# Mutating a minibinder against ribonuclease VapC

The target is ribonuclease VapC from Geodermatophilaceae.

Target sequence: MRAYVDTSALAKLLKREPASAALRAWLATHEPELLSSALLATELHRVGLAYGLPRAEVGIVLAEVDLVRLTEAVLSQAERVPAAPGRTLGALDAIHLVSAQRVDLTTMLTYDDQLAAAAEHHGFTVVSPG

Starting binder: RFISFDKLRELLENFAGKLEEYRKRKGRKPLGRQERFEAMEEVLEENGITDPEDRAFFRRRAEKFLDYFEEDFEEEEEEEEEEEEQ

Co-folded model of the target and the binder:
């Protein structure tokens, strides 16, 4: 299967959190092809800096994911993609959502409530193991 | 093709360790293409990865790791490279 993954999910592979064991079990069971935006590289490296982790540890996790280009077309669509009714959607989450739509993914692996709500509104199946 | 998510992580950790060993021997000079290839082959051999598709899969992921970890040093390494590992 193919799944779009955001920073909230991959961060659990860098640091043990309550849901980390469930996430690892889900990955071992389903062995998904993981995709994300090139934006993820920036986001996850900054998480690694905040955790005080070696750059190589972040790179190992990023190597598990195929990053699609962050183009002006993606940015333009992200300006217009609607949030779920009654919800907000931040710019970075909008970029992730549009990036997933543009590569025809229908599964969103995330623990971010804003992204999850928007993804469900746009027809994604949201997965948040744990 | 049976390289699991956890196994790939272990292989990439091994690869990163070998690159660090090579850098120590090279005095912090960037590693050349041949040295990176040798490190990949060492990881594959040490872990008994013999299936051609599994080997190709690992090499692709190792190259992605390098893209996230190191800067470009293709044929034109004169930007920072000394005479040694060009």
């Amino acid at each position: 299967m193919r799944a779009y993954v955001d920073t909230s999910a991959l961060a659990k592979l860098l640091k043990r959190e309550p849901a980390s064991a469930a996430l690892r079990a889900w990955l071992a069971t389903h062995e998904p092809e993981l995709l994300s935006s090139a934006l993820l590289a920036t986001e996850l490296h900054r998480v690694g800096l905040a955790y005080g982790l070696p750059r190589a540890e972040v790179g190992i996790v990023l190597a598990e994911v195929d990053l699609v280009r962050l183009t002006e077309a993606v940015l333009s669509q992200a300006e217009r993609v609607p949030a779920a009714p009654g919800r907000t959607l931040g710019a970075l989450d909008a970029i992730h959502l549009v990036s997933a739509q543009r590569v025809d993914l229908t599964t969103m692996l995330t623990y971010d409530d804003q992204l999850a709500a928007a993804a469900e509104h746009h027809g994604f199946t949201v997965v948040s193991p744990g | 093709r049976f390289i699991s998510f956890d196994k790939l992580r272990e292989l990439l950790e091994n690869f990163a360790g070998k690159l660090e060993e090579y850098r120590k021997r090279k005095g912090r000079k960037p590693l050349g293409r041949q040295e990176r290839f040798e490190a990949m082959e060492e990881v594959l051999e040490e872990n008994g990865i013999t299936d051609p598709e599994d080997r190709a899969f690992f090499r692709r992921r190792a190259e992605k790791f390098l893209d996230y970890f190191e800067e470009d040093f293709e044929e034109e390494e004169e930007e920072e490279e000394e005479e040694e590992e060009q």

Every structure and binding outcome described here comes from computation rather than measurement.

## Design 1

Mutating the binder's Phe5 to Glu and Leu12 to Tyr is likely a major setback. Both sit in the first helix, where Phe5 rests against the target's Leu27 and Glu64, and Leu12 against its Ile60. The variant has no reliable pose, but an acid beside Glu64 plausibly hurts.

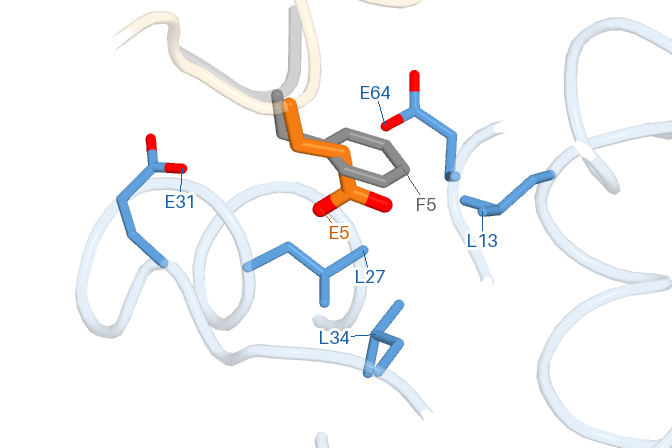
Phe5 to Glu, overlaid on the parent's pose near target Leu27 and Glu64, with the old side chain gray, the new one orange and target residues blue. Dashes in these pictures mark polar contacts in a single prediction; the description keeps to bonds found in a majority of the models.

## Design 2

The variant with Phe5 to Thr and Leu12 to Phe is expected to be far less able to bind. Again no dependable placement emerges. Threonine may offer target Leu27 too little nonpolar surface, or a ring may fit poorly against Ile60.

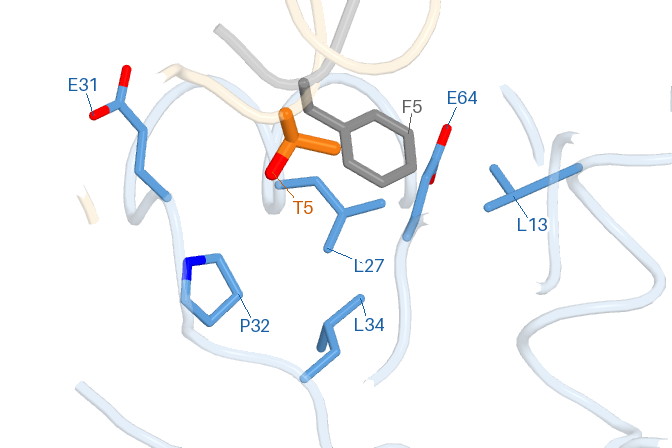
Phe5 to Thr, near target Leu27 and Glu64.

## Design 3

The binder bearing Leu12 to Met, Glu13 to Val and Arg61 to Met is predicted to stick far worse than the parent. Its position on the target is uncertain. The first two mutations alter contacts with target Ile60. The last replaces a third-helix arginine that hydrogen-bonds to the target's Ala63 backbone and pairs with Asp66, and methionine can do neither.

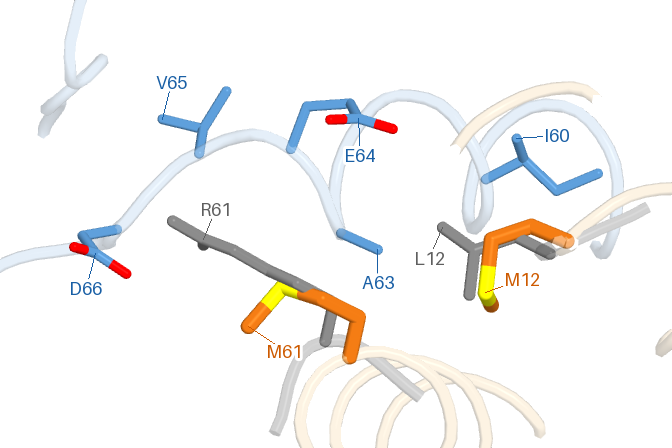
Arg61 to Met and Leu12 to Met, near target Ile60, Ala63 and Asp66.

## Design 4

Combining Arg9 to Phe, Phe65 to Met and Tyr68 to Leu is likely a large step back. In the parent, Arg9 hydrogen-bonds to the target's Leu13 backbone, Phe65 covers its Ala56, Gly59 and Ile60, and Tyr68 lies against its Leu62, Ala63 and Leu67. No clear pose survives, perhaps because the third helix loses two broad rings.

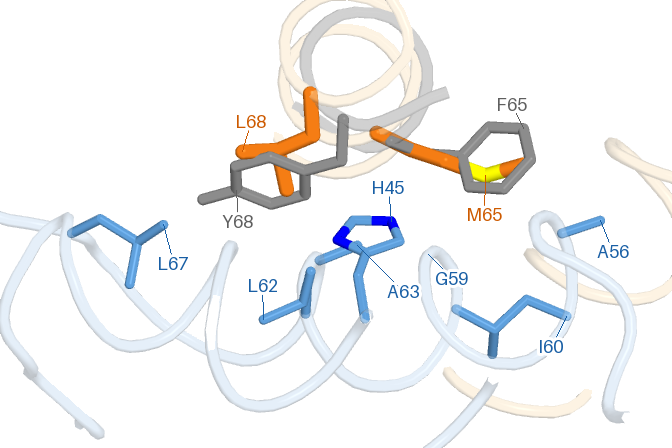
Tyr68 to Leu and Phe65 to Met, near target Gly59, Ile60 and Leu62.

## Design 5

Asp6 to Glu, Ala16 to Tyr and Arg61 to Lys are expected to leave the binder better able to bind. Tyr16 reaches target Ala56, where alanine made no lasting contact. Lys61 keeps arginine's bonds and adds a hydrogen bond to the target's Glu64 backbone, while position 6 still only grazes target Arg24. Either new contact could explain the gain. This design becomes the parent.

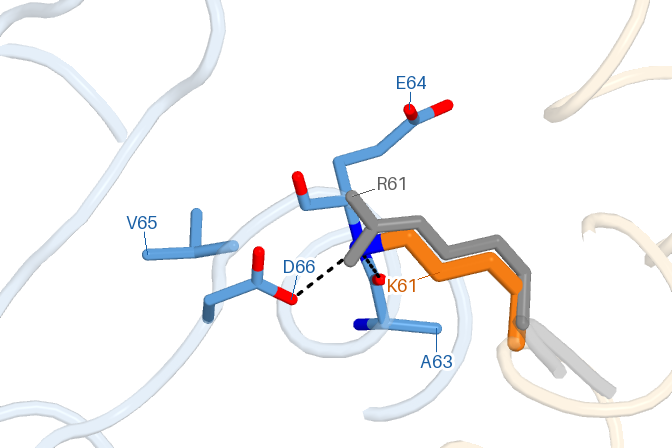
Arg61 to Lys, near target Ala63, Glu64 and Asp66.

## Design 6

With Phe5 to Ile, Leu8 to Met and Arg9 to Leu, the binder is predicted to stick better than the parent. Ile5 keeps target Leu27 and Glu64, trades Leu13 and Leu34 for Glu31 and Pro32, and forms a backbone hydrogen bond with Glu31. Met8 stays against Glu64.

Leu9 gives up arginine's hydrogen bond but packs against target Ile60 and Glu64, and removing a positive charge near target Arg24 probably helps. The binder's Glu6 now pairs with Arg24, and its Lys64 bonds to the target's Val65 backbone. All three mutations carry forward.

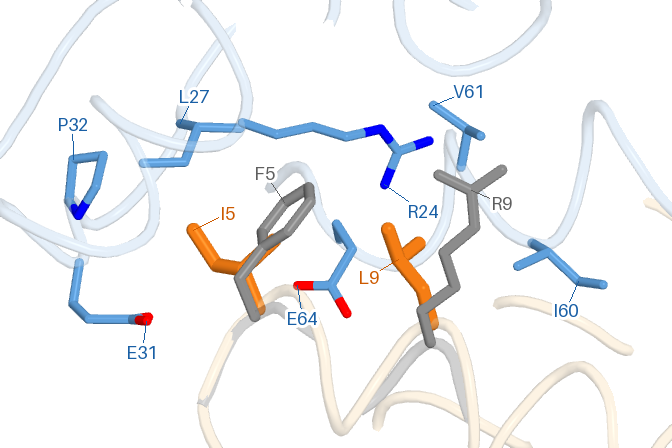
Phe5 to Ile and Arg9 to Leu, near target Arg24, Leu27, Glu31 and Ile60.

## Design 7

Glu6 to Arg, Phe65 to Leu and Tyr68 to Phe together are likely a severe setback. The model cannot place this variant with confidence. Possible causes are repulsion from target Arg24, less coverage around target Gly59, and the missing tyrosine hydroxyl.

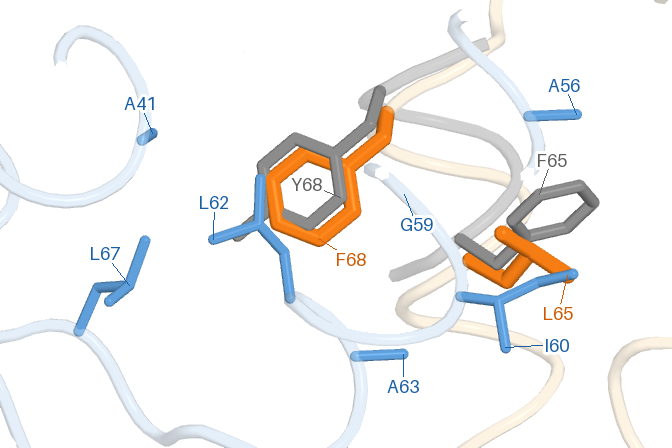
Tyr68 to Phe and Phe65 to Leu, near target Gly59, Ile60 and Leu62.

## Design 8

The variant with Glu6 to Gln, Lys61 to Ser and Tyr68 to His is predicted to bind less well. Both replaced charges lose their salt bridges, to target Arg24 and Asp66, and short Ser61 no longer bonds to the target's backbone. His68 keeps target Leu62 and gains backbone hydrogen bonds with His45 and Arg55, but leaves Gly59. The new bonds apparently do not repay the losses.

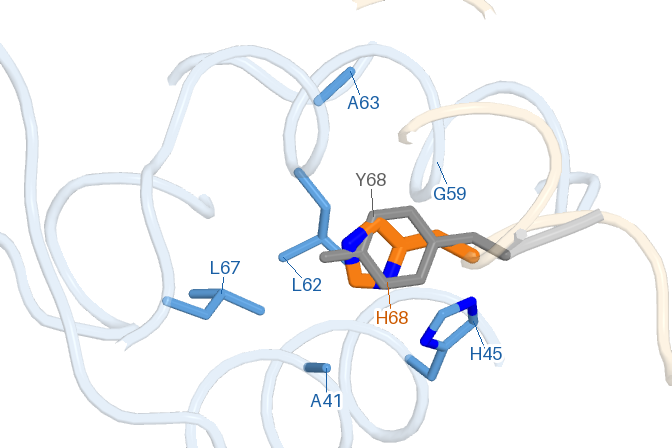
Tyr68 to His, near target His45, Gly59 and Leu62.

## Design 9

The binder bearing Leu12 to Ser and Tyr16 to His is expected to stick far worse than the parent. The new residues still touch target Ile60 and Ala56 respectively, though the binder's Ile5 loses target Glu64. Smaller, more polar side chains presumably bury these nonpolar residues less effectively.

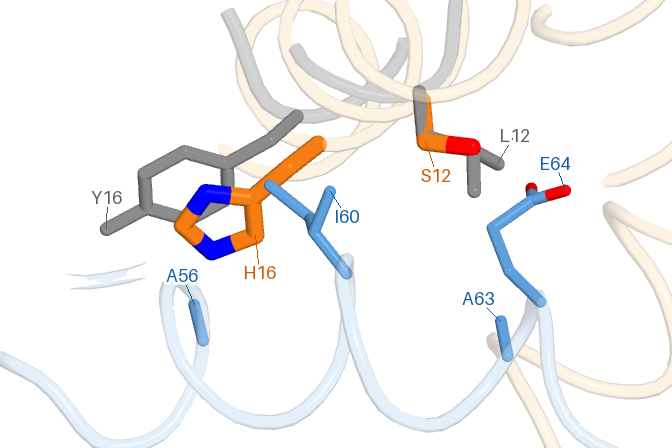
Leu12 to Ser and Tyr16 to His, near target Ala56 and Ile60.

## Design 10

Glu6 to Leu with Asp72 to Gln is likely an improvement. Leu6 packs against target Arg24 in place of a salt bridge, while Gln72, in the fourth helix, abandons aspartate's pairing with target Arg55. The binder's Lys61 also loses its bond to target Glu64, and Tyr68 leaves target His45. These contacts do not readily explain the gain, although leucine may suit the nonpolar stem of Arg24. This is the new parent.

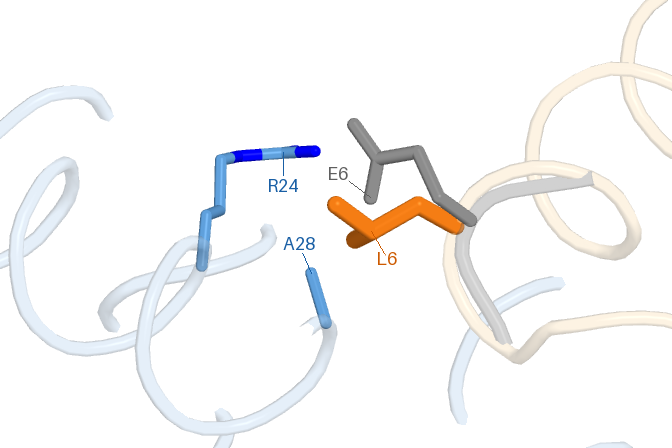
Glu6 to Leu, near target Arg24 and Ala28.

## Design 11

Ser4 to Arg, Ile5 to Met and Leu6 to Tyr are expected to leave the binder much less able to bind. Ser4, in the loop before the first helix, only brushes target Glu31, whereas its two neighbors cover target Leu27, Pro32 and Arg24. Longer side chains may crowd this patch, but there is no trustworthy pose to show it.

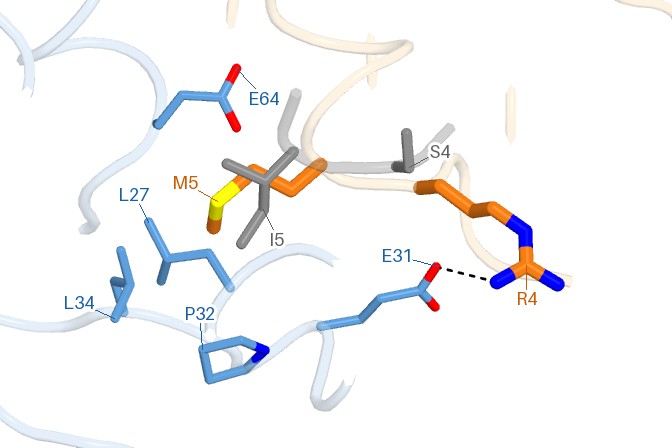
Ile5 to Met and Ser4 to Arg, near target Leu27, Glu31 and Pro32.

## Design 12

Carrying Tyr16 to Phe, Phe65 to Leu and Tyr68 to Leu, the binder is predicted to stick far worse than the parent. Phe16 retains target Ala56, but Leu65 loses it. Leu68 lets go of target Leu62 and Leu67 and hardly meets Gly59. Glycine and alanine leave a shallow surface, which flat rings probably cover better than leucines do.

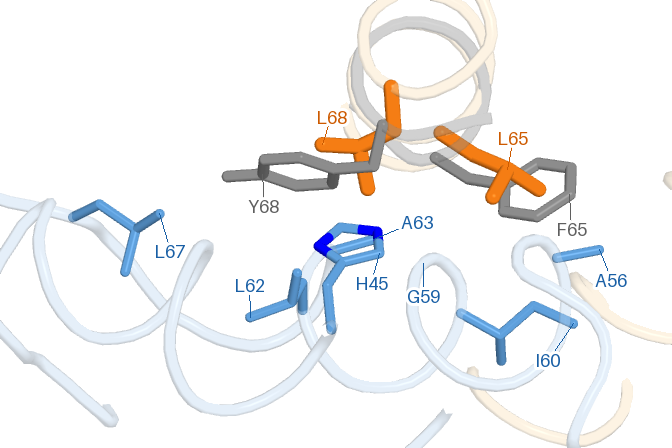
Phe65 to Leu and Tyr68 to Leu, near target Ala56, Gly59, Leu62 and Leu67.

## Design 13

The combination of Met8 to Arg, Lys64 to Arg and Phe65 to Trp is likely a setback. Arg8 adds a salt bridge to target Glu64, and Trp65 keeps phenylalanine's contacts while bonding to the Ala56 backbone. Arg64, however, loses lysine's packing on target Ala63, hydrogen bond to Val65 and salt bridge with Asp66. That loss may outweigh these and other new contacts.

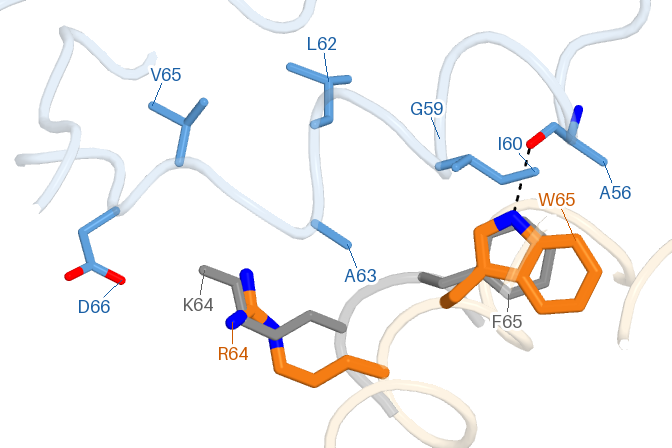
Phe65 to Trp and Lys64 to Arg, near target Ala56, Ala63, Val65 and Asp66.

## Design 14

The variant with Ile5 to Phe, Leu9 to Arg and Glu13 to Arg is predicted to be far less able to bind. Phe5 and Arg9 both return to target Leu13, and position 5 loses target Pro32. Arg13 stays on target Ile60 and pairs with Glu57, while the binder's Lys64 loses target Val65. Undoing two mutations from design 6 plausibly drives the decline.

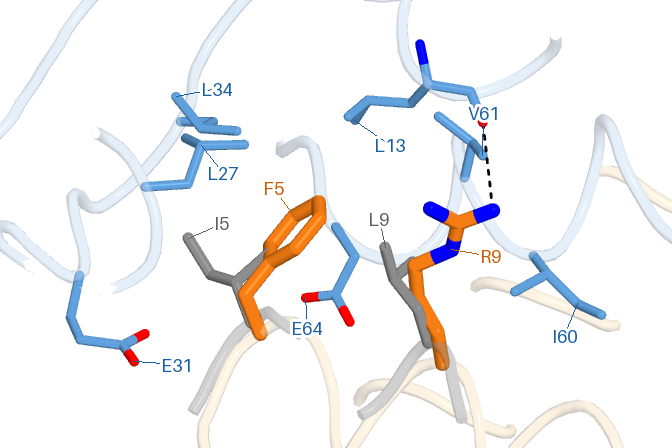
Ile5 to Phe and Leu9 to Arg, near target Leu13, Leu27 and Ile60.

## Design 15

The binder bearing Ser4 to Thr, Ile5 to Val and Glu13 to Gly is expected to stick much worse than the parent. Thr4 gains packing on target Glu31, but the shorter Val5 shifts to Leu34, keeping only Glu64 of its former partners. Gly13 scarcely reaches target Ile60, and glycine may also loosen the helix.

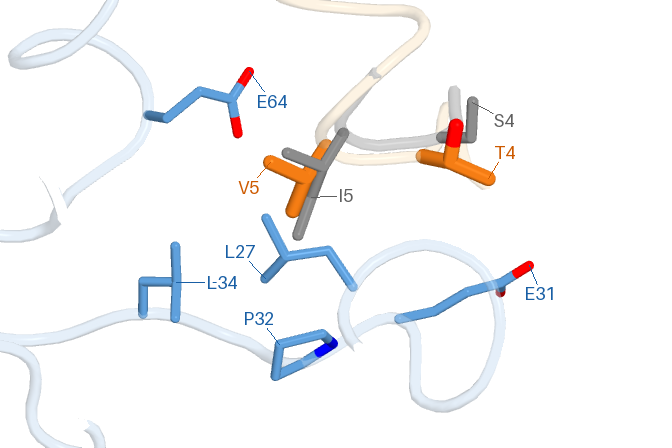
Ile5 to Val and Ser4 to Thr, near target Leu27, Glu31 and Leu34.

## Design 16

Ser4 to Val, Ile5 to Leu and Tyr68 to Leu together are likely a major setback. No convincing pose is found. Leucine's different branching may fit poorly by target Leu27 and Pro32, but Leu68 also appears in two earlier designs with large predicted losses.

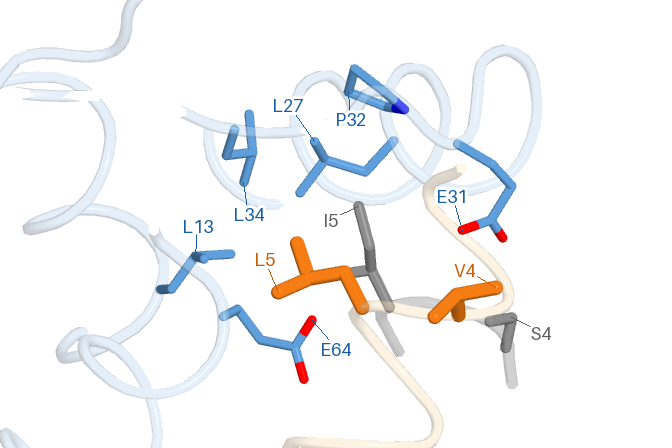
Ile5 to Leu and Ser4 to Val, overlaid on the parent's pose near target Leu27, Glu31 and Pro32.

## Design 17

Leu12 to Val, Tyr16 to Phe and Glu70 to Asp are expected to leave the binder less able to bind. Val12 and Phe16 keep target Ile60 and Ala56, and loop position 70 has no stable contact either way. The contacts leave this decline unexplained, though valine is smaller than leucine and less suited to a helix.

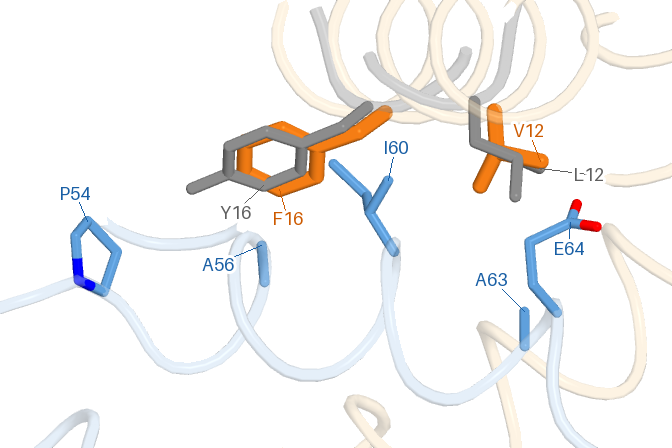
Tyr16 to Phe and Leu12 to Val, near target Ala56 and Ile60.

## Design 18

With Leu6 to Thr, Leu12 to Val and Glu13 to Arg, the binder is predicted to stick worse than the parent. Thr6 loses target Arg24, while positions 12 and 13 remain on target Ile60. As in design 14, Arg13 pairs with target Glu57 without an overall gain.

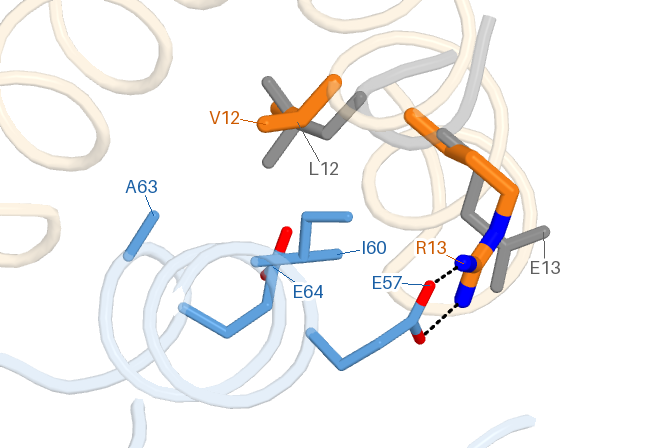
Glu13 to Arg and Leu12 to Val, near target Glu57 and Ile60.

## What this target wants

Design 10 is the best overall, with a confidently modelled interface and far better predicted binding than the start. It carries Phe5 to Ile, Asp6 to Leu, Leu8 to Met, Arg9 to Leu, Ala16 to Tyr, Arg61 to Lys and Asp72 to Gln.

Final binder: RFISILKMLELLENFYGKLEEYRKRKGRKPLGRQERFEAMEEVLEENGITDPEDRAFFRRKAEKFLDYFEEQFEEEEEEEEEEEEQ

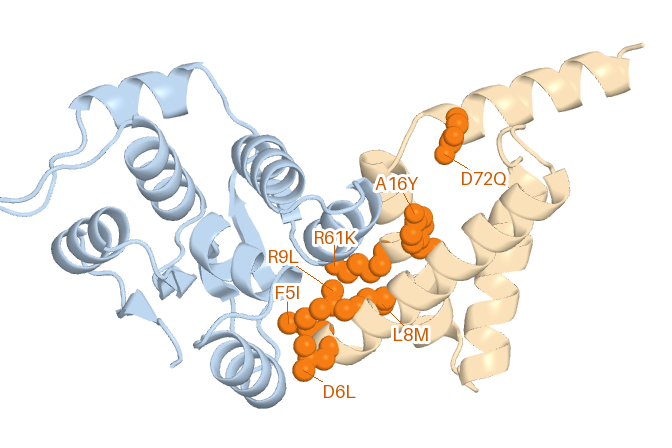
The final complex, with the target pale blue, the binder pale orange and mutated side chains as orange spheres.

Since mutations always come in groups, individual preferences are inferences. On the binder's first helix, the predictions favor largely nonpolar side chains: Ile5 against target Leu27 and Pro32, Leu6 against Arg24, Met8 against Glu64, Leu9 and Leu12 against Ile60, and Tyr16 over Ala56.

On the third helix, they favor aromatic rings, with Phe65 and Tyr68 covering the target surface around Gly59 and Leu62. Lysines at binder positions 61 and 64 bond to the target's backbone at Ala63 and Val65, and Lys64 pairs with target Asp66.

The predictions argue against smaller or more polar replacements at binder positions 5 and 12, non-aromatic ones at 65 and 68, positive charge near target Arg24, and giving up close packing for extra salt bridges.